Reshaping a nanobody against a ribonuclease P protein

The starting design is a nanobody that sits with its CDR2 loop against a largely hydrophobic patch on the ribonuclease P protein component of a Patescibacteria bacterium. Every structure and outcome here is a computational prediction, with no assay behind it.

Target: MLPKKNRISRALFPLIITNNQTNHSLNMYMRVARLYSDETKNNTEESRFSFVIPKKAVKKAVSRNKLQREGYNIIQKNLTNIKQGYLIGFFFKKNISNISKAEIENEIIFLLNKARLFKLTQSSLGFRPPNHLEVKPPSGEITK

Starting nanobody: EVQLVESGGGLVQAGGSLRLSCVASGIIDSDNVLAWYRQPPGNERDWVATILGGLIAYADSVKGRFTVSRDNAKNTLYLQMNSLEPEDTATYYCWDDEREIWGQGTLVTVSS

Predicted starting complex, target first:
Amino acid sequence: MLPKKNRISRALFPLIITNNQTNHSLNMYMRVARLYSDETKNNTEESRFSFVIPKKAVKKAVSRNKLQREGYNIIQKNLTNIKQGYLIGFFFKKNISNISKAEIENEIIFLLNKARLFKLTQSSLGFRPPNHLEVKPPSGEITK
Amino acid sequence: EVQLVESGGGLVQAGGSLRLSCVASGIIDSDNVLAWYRQPPGNERDWVATILGGLIAYADSVKGRFTVSRDNAKNTLYLQMNSLEPEDTATYYCWDDEREIWGQGTLVTVSS
């Protein structure tokens, strides 16, 4: 389970709402805020993560908590490969249905790679690119 | 054991300015998550602003009027409040997120 020091607390949450870049996948979007402009200084700070599942997307609290735990577990598995010094929030879209654990993992990895948040390039990490069937390009962001 | 002490509150006319200070009895640095909250009379504490590293966020109701800053050498967090309105009347608290501690609060009263 992801340590508390790597989670975004309530007090921190406004920082990712105000100071972010956004990347989209099929079932979620990711907001990213960089703590420092100087990369060397940024590398000295822990990255912190949040997973937001709206009640409109998943009505039952137990199901929302399960998805959140799955998200934190995926981040924990990849934590040493993720750049330090960022606030990173994952937000499930209102229209999700029948999303599998594998789809969640693939979308998280796709979003992190798209935002260049891995310490090494995608090919050097051994990740397969997401299949064309899993993620459509968000309108306007990928096409420039 | 770190304690937070707010000061600088008082009575001010609408349109006026105040600067609040929050002094920590221990070391706080740019890696600490620090925030200002306020509690209007008879209401819950509302978030005002948060600072971490080079990032600052403000509540919509204070954006453009309030400025957060810190002086790490003095272990002090500041809140500069300009163009004060009667609805800014509240007890202002600082919050250290890592230590999960509140200050005692300082009362700001804005008269019309």

Numbering is sequential along each chain, not an antibody scheme. The binder's Val33, Trp47, Leu52, Leu55 and Ala57 cover the target's Leu12, Pro14, Leu15 and Leu35, while acidic CDR3 residues reach its Ser9, Lys4 and Arg48. Each round mutates the template, meaning the best design so far. Mutated residues always belong to the binder, and the partners they touch to the target.

Round 1 combines T50I and G53R. Thr50 hydrogen-bonds to the Ala11 backbone and rests on Leu15; Gly53 grazes Leu35 and Tyr36. The pair sharply impairs predicted binding, leaving no reliable pose. Isoleucine lacks threonine's hydroxyl, which may matter, though Arg53 could also be responsible.

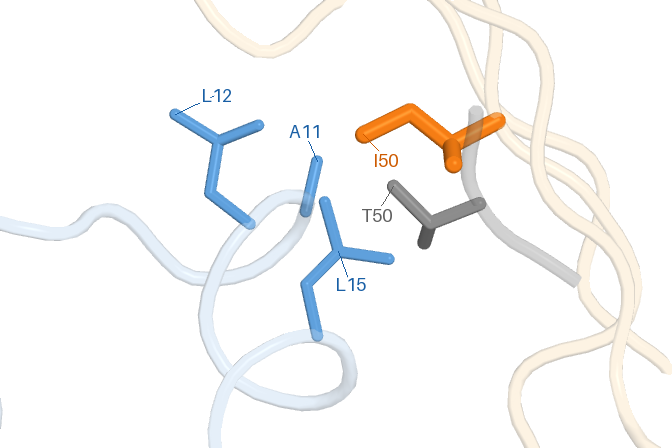
T50I beside Ala11, Leu12 and Leu15, with the old side chain gray, the new one orange and the target's residues blue. Dashes in these pictures mark polar contacts in a single prediction; a bond that most other predictions lack is treated as absent in the text.

Round 2 makes L52A and G53N. Leu52 lies against Leu12, Leu15 and Leu35, with Gly53 at the patch's edge. The prediction flags an affinity loss. The pose shifts and Asn53 reaches Tyr36 and Ser37, but Ala52 only brushes the leucines, probably leaving them poorly covered.

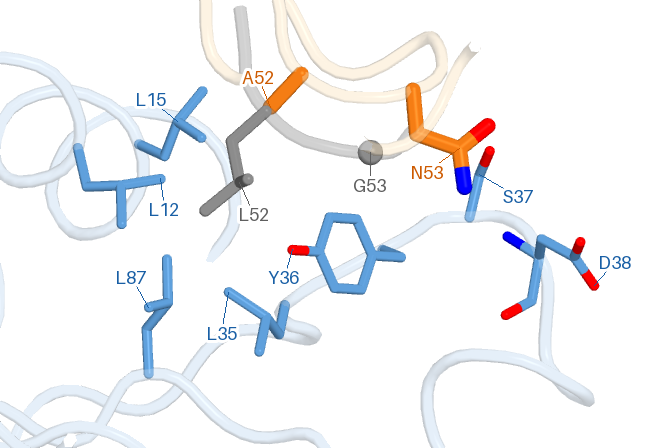
L52A and G53N near Leu12, Leu15, Leu35, Tyr36 and Ser37.

Round 3 tries V33F and A57N. Val33 touches Leu12, and Ala57 touches Pro14 and Leu15. With these mutations, modelled binding weakens drastically. No dependable pose emerges; a rigid ring may fit awkwardly beside Leu12.

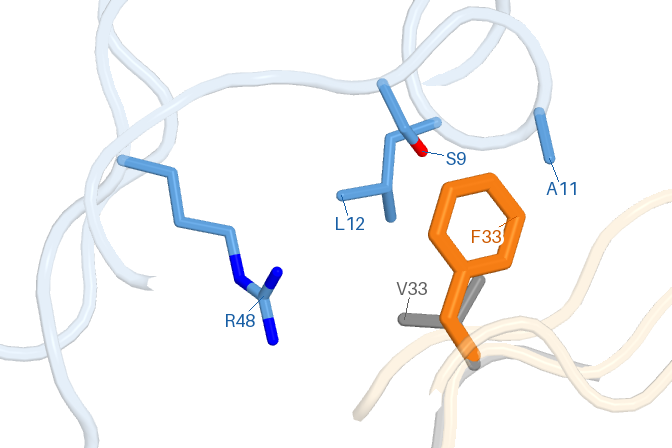
V33F, overlaid on the template's pose, near Ala11, Leu12 and Arg48.

Round 4 evaluates D31Q, L55M and A57N. Asp31 presses against the like-charged Glu45, Leu55 contacts Leu15, Asn19, Arg34 and Leu35, and Ala57 sits on Pro14 and Leu15. The result is a tighter predicted binder and becomes the template. In a shifted pose, Gln31 has no steady partner, Met55 lies on Leu35 and Tyr36, and Asn57 on Leu15. The binder's Tyr37 gains Arg10, while its Glu98 loses Arg48. Relieving charge repulsion plausibly helps, and Asn57's presence here points to Phe33 as round 3's problem.

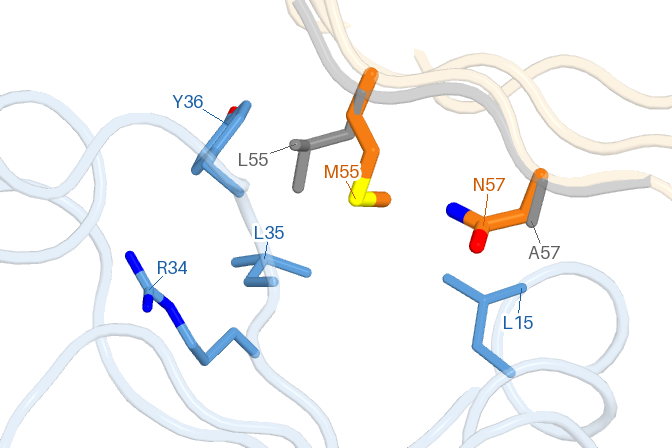
L55M and A57N near Leu15, Leu35 and Tyr36, with the earlier binder overlaid on the variant's pose.

Round 5 pairs V33I with E100R. Val33 rests on Leu12, and Glu100 forms a salt bridge with Lys4. The variant likely ranks below the template as a binder. Ile33 keeps Leu12, but Arg100 finds no lasting partner, and its positive charge may be unwelcome near Lys4.

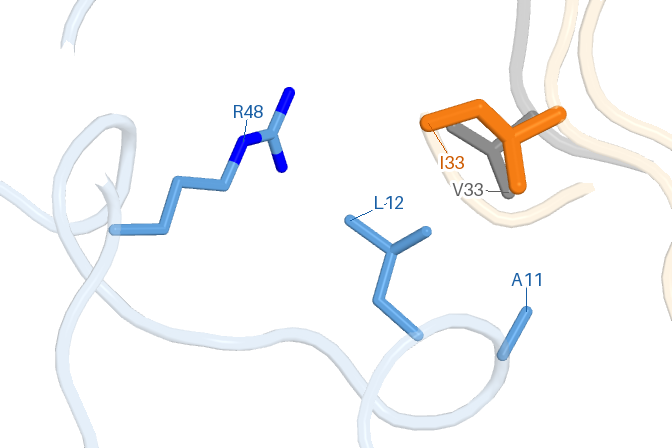
V33I near Ala11, Leu12 and Arg48.

Round 6 introduces T50R and D97K. Both original residues hydrogen-bond to the Ala11 backbone, and Asp97 also to Ser9. Next to the template, the variant is predicted to bind far worse, with no credible pose. Long, positive side chains probably cannot reproduce these close polar contacts.

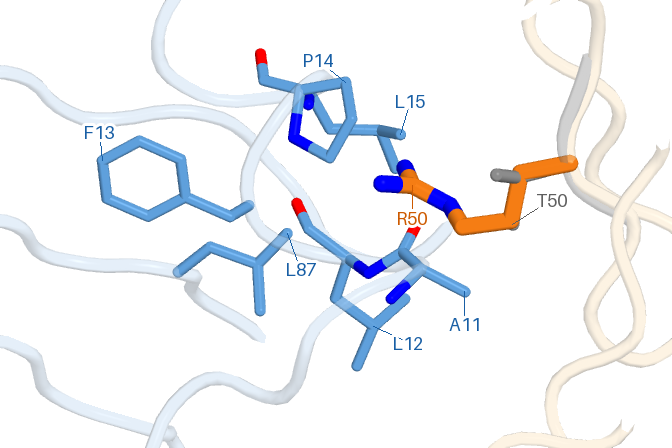
T50R, overlaid on the template's pose, near Ala11, Pro14 and Leu15.

Round 7 brings L52K, G54L and D97S. Leu52 touches Leu35 and Tyr36, Gly54 skims Lys41, and Asp97 holds Ser9 and Ala11. Together they severely impair computed binding, and the pose is uncertain. Putting a charge on the hydrophobic patch is one possible cause.

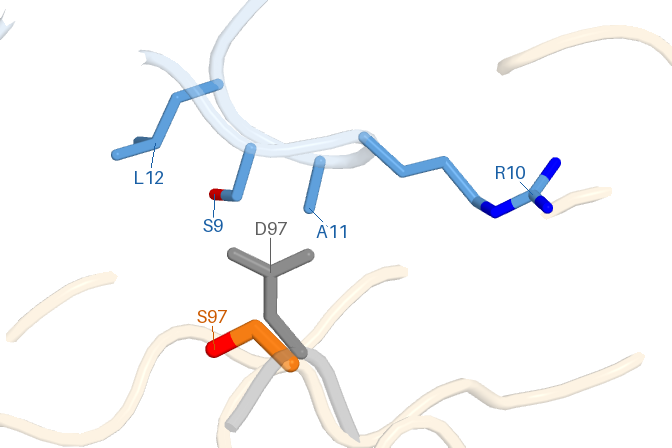
D97S, overlaid on the template's pose, near Ser9, Arg10 and Ala11.

Round 8 makes G53K and G54T, at glycines that only brush Tyr36 and Lys41, respectively. The prediction flags an affinity gain, and both are carried forward. Lys53 forms a salt bridge with Glu45, Thr54 lightly touches Tyr36 and Lys41, and the binder's Leu52 trades packing on Tyr36 for a backbone hydrogen bond. Complementing Glu45's charge seems the likeliest benefit, though neither mutation is tested alone.

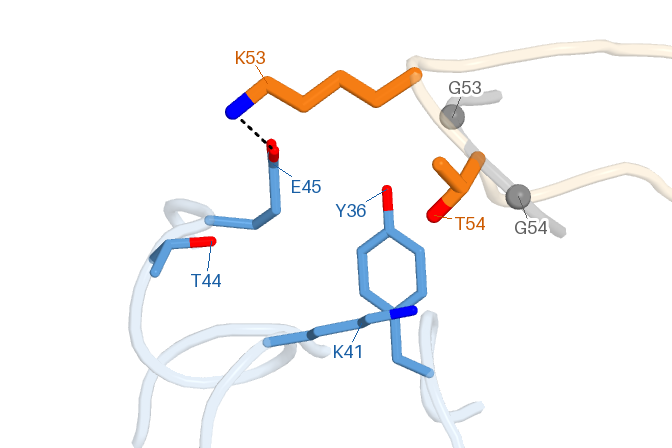
G53K and G54T near Tyr36, Lys41 and Glu45.

Round 9 tries L52I and E100D. Leu52 hydrogen-bonds through its backbone to Tyr36, and Glu100 pairs with Lys4. With these small changes, predicted binding weakens greatly. Asp100 keeps the salt bridge, but Ile52 loses the hydrogen bond and the binder's Met55 leaves Leu15. Branching next to the backbone may unsettle CDR2.

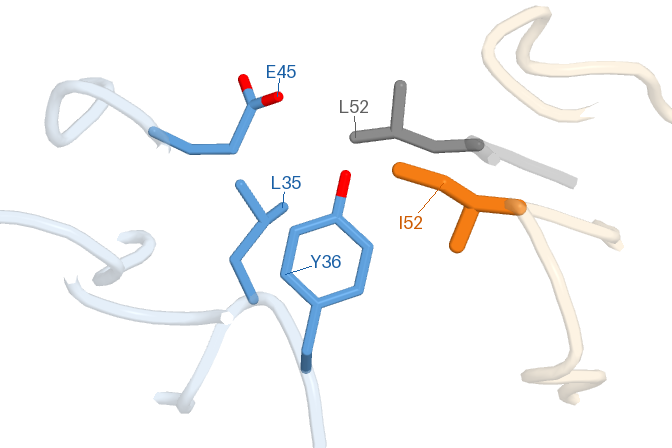
L52I near Leu35, Tyr36 and Glu45.

Round 10 evaluates V33I, L52F, W95D and E100D, whose original residues contact Leu12, Tyr36, Arg10 and Lys4, respectively. The result is a looser predicted binder than the template. Ile33 stays on Leu12, Phe52 meets Leu35 and Glu45, and both new aspartates form salt bridges with Arg10. These apparently fail to repay the lost Tyr36 hydrogen bond and the packing that the binder's Trp95 and Tyr37 gave Arg10.

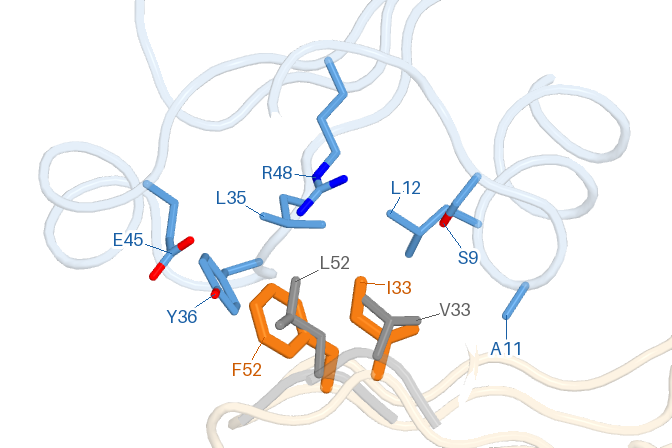
L52F and V33I near Leu12, Leu35, Tyr36 and Glu45.

Round 11 combines V33Y and N57K, at residues resting on Leu12 and Leu15, respectively. The variant likely ranks below the template in binding. Both replacements keep those partners, but the binder's Leu52 loses Tyr36 and its Met55 loses Leu15 and Leu35. The added bulk may nudge CDR2 away.

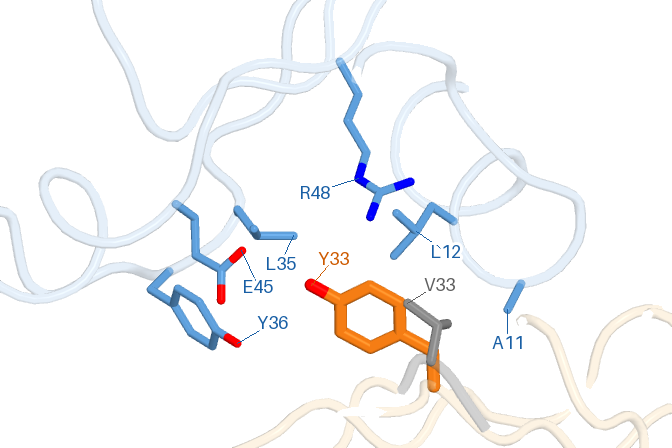
V33Y near Leu12, Leu35 and Tyr36.

Round 12 makes S30R, N32D, V33L and E100G. Ser30 and Asn32 have no steady partners, Val33 touches Leu12, and Glu100 pairs with Lys4. Next to the template, this variant is predicted to bind better, so it takes over. Leu33 covers both Ala11 and Leu12, while Arg30, Asp32 and Gly100 make no lasting contact. The pose shifts, bringing the binder's Met55 onto Leu133 and Glu134 and pairing its Ile56 backbone with Val135. The broader interface may explain the gain, and the Lys4 salt bridge appears dispensable.

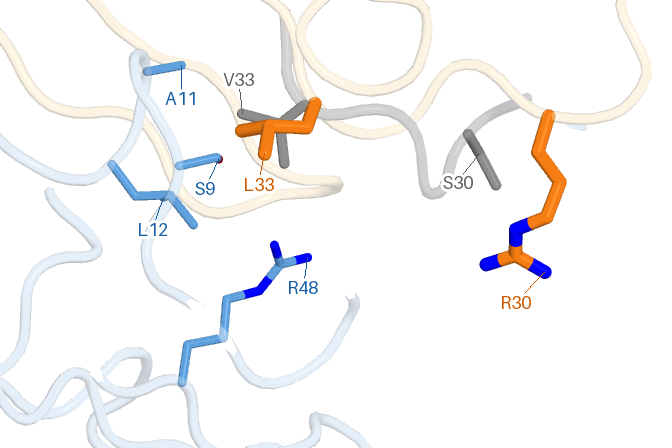
V33L and S30R, with target Ala11, Leu12 and Arg48 and the earlier binder overlaid on the variant's pose.

Round 13 introduces T50Y and K53H. Thr50 holds the Ala11 backbone, and Lys53 pairs with Glu45. The mutations heavily impair predicted binding, and no trustworthy pose remains. Tyrosine is probably too large here, and mostly neutral histidine is a poor substitute in a salt bridge.

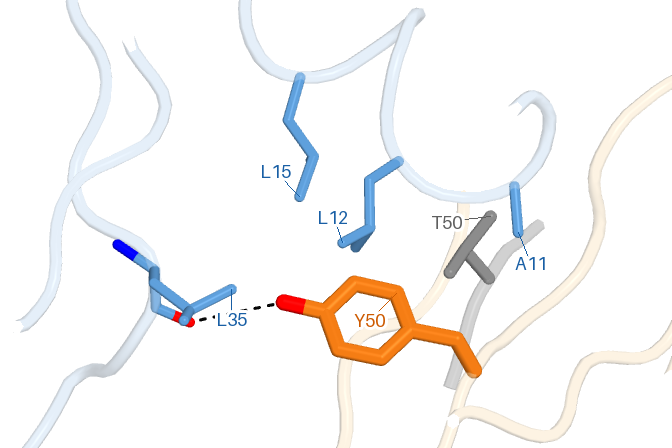
T50Y near Ala11, Leu12, Leu15 and Leu35.

Round 14 pairs W95Y with D97S. Trp95 lies against Arg10, and Asp97 bonds to Ser9 and Ala11. The prediction flags a large affinity loss. Both replacements keep these contacts, so the local picture does not explain it. The pose shifts, however, costing hydrogen bonds to Arg10 and Tyr36 and packing on Leu133.

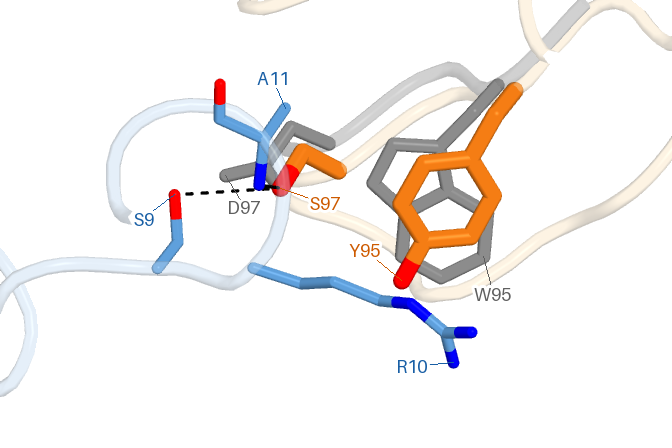
D97S and W95Y near Ser9, Arg10 and Ala11.

Round 15 tries L33H and D97V. Leu33 covers Ala11 and Leu12, beside Asp97's bonds to Ser9 and Ala11. With this pair, modelled binding weakens steeply, without a reliable pose. Making a hydrophobic contact polar and a polar contact hydrophobic probably suits neither site.

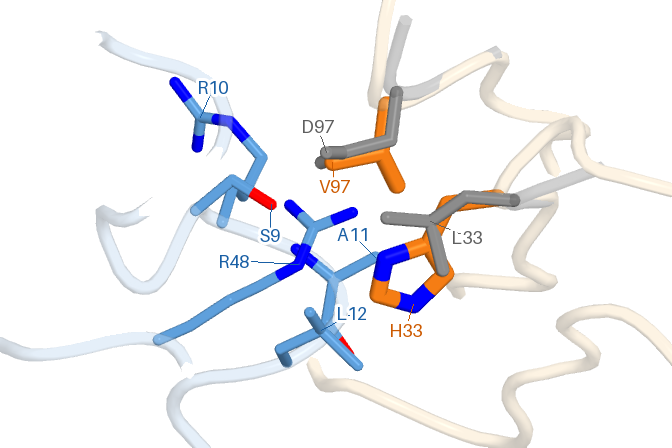
L33H and D97V, overlaid on the template's pose, near Ser9, Ala11 and Leu12.

Round 16 evaluates L33Q, T50I, M55G and D97W. Leu33, Thr50 and Asp97 surround Ala11, while Met55 spans Leu15, Leu35, Tyr36, Leu133 and Glu134. The result is a far looser predicted binder with no convincing pose. Side-chain hydrogen bonds and hydrophobic cover are removed together, so the cause cannot be singled out.

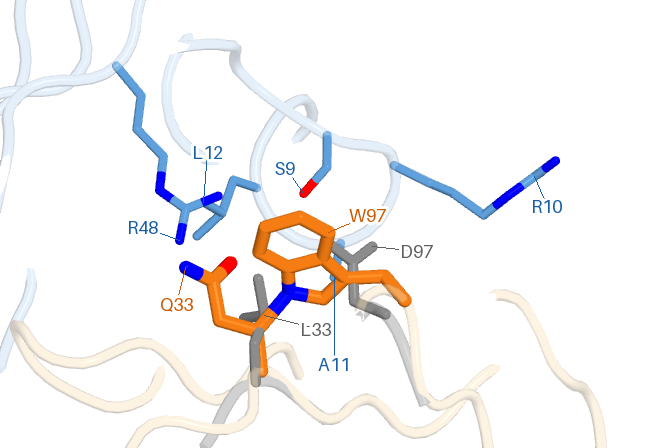
D97W and L33Q, overlaid on the template's pose, near Ser9, Ala11 and Leu12.

Round 17 combines A35F, I56M and N57T. Ala35 grazes Ala11, Ile56 pairs its backbone with Val135, and Asn57 touches Leu15 and hydrogen-bonds to Asn19 and the Leu133 backbone. The variant likely ranks far below the template as a binder, and its pose is unresolved. Phenylalanine may crowd Ala11, and threonine may lack asparagine's reach.

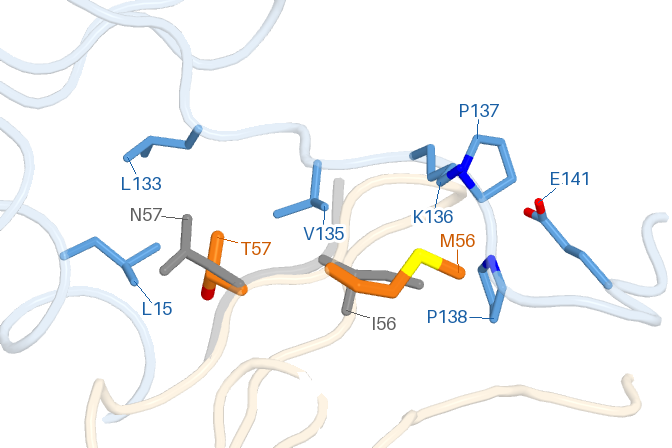
N57T and I56M, overlaid on the template's pose, near Leu15, Leu133 and Val135.

Round 18 makes A35V, T54W, N57M and D97V. Ala35 borders Ala11, Thr54 now hydrogen-bonds to Lys41 and Glu134, Asn57 to Asn19 and Leu133, and Asp97 to Ser9 and Ala11. Next to the template, the variant is expected to bind much worse, with no dependable pose. Replacing so many polar groups with hydrophobic ones probably dismantles those bonds.

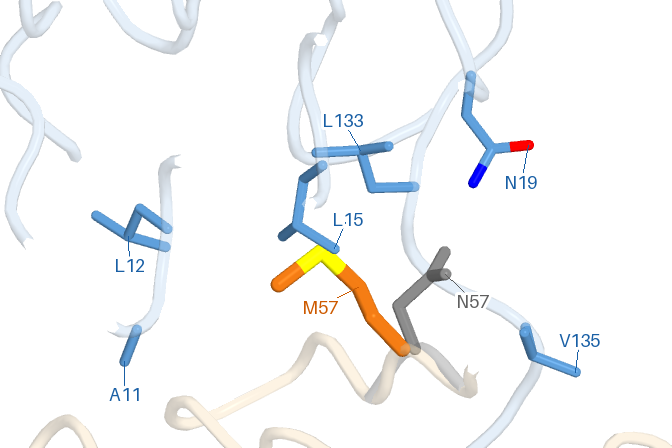
N57M, overlaid on the template's pose, near Leu15, Asn19 and Leu133.

The best design overall comes from round 12 and carries S30R, D31Q, N32D, V33L, G53K, G54T, L55M, A57N and E100G. It has a confidently modelled interface and is predicted to bind far better than the start.

Final nanobody: EVQLVESGGGLVQAGGSLRLSCVASGIIDRQDLLAWYRQPPGNERDWVATILKTMINYADSVKGRFTVSRDNAKNTLYLQMNSLEPEDTATYYCWDDERGIWGQGTLVTVSS

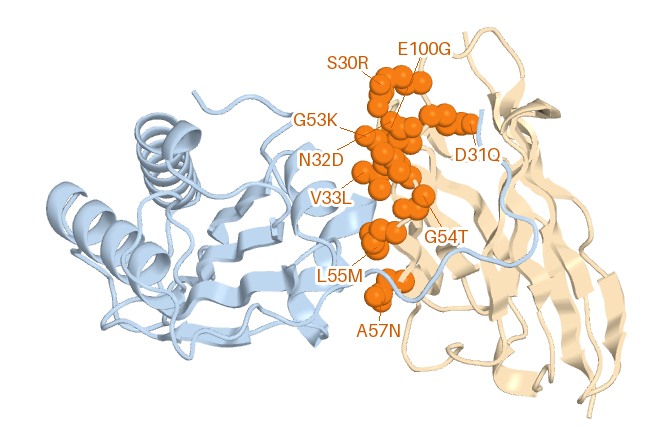
The whole final complex, with the target pale blue, the binder pale orange and side chains that differ from the start as orange spheres.

The predictions favor hydrophobic cover for the target's Ala11, Leu12, Pro14, Leu15 and Leu35, supplied by the binder's Leu33, Trp47, Leu52 and Met55. Around it, they favor compact polar side chains: Thr50 and Asp97 at the target's Ser9 to Ala11 stretch, Thr54 at Lys41 and Glu134, and Asn57 at Asn19 and Leu133. The target's Glu45 suits a lysine at binder position 53, its Arg10 suits aromatic packing from Tyr37, Trp95 and Trp102, and its Val135 offers backbone pairing to Ile56.

They disfavor an acid facing the target's Glu45, rings at binder position 33, and replacing Thr50, Leu52 or Asp97, since every variant that does so fares worse. Because mutations always come in groups, these preferences remain inferences. Extra salt bridges alone do not ensure better predicted binding; the favored design keeps the hydrophobic patch covered and its surrounding hydrogen bonds intact.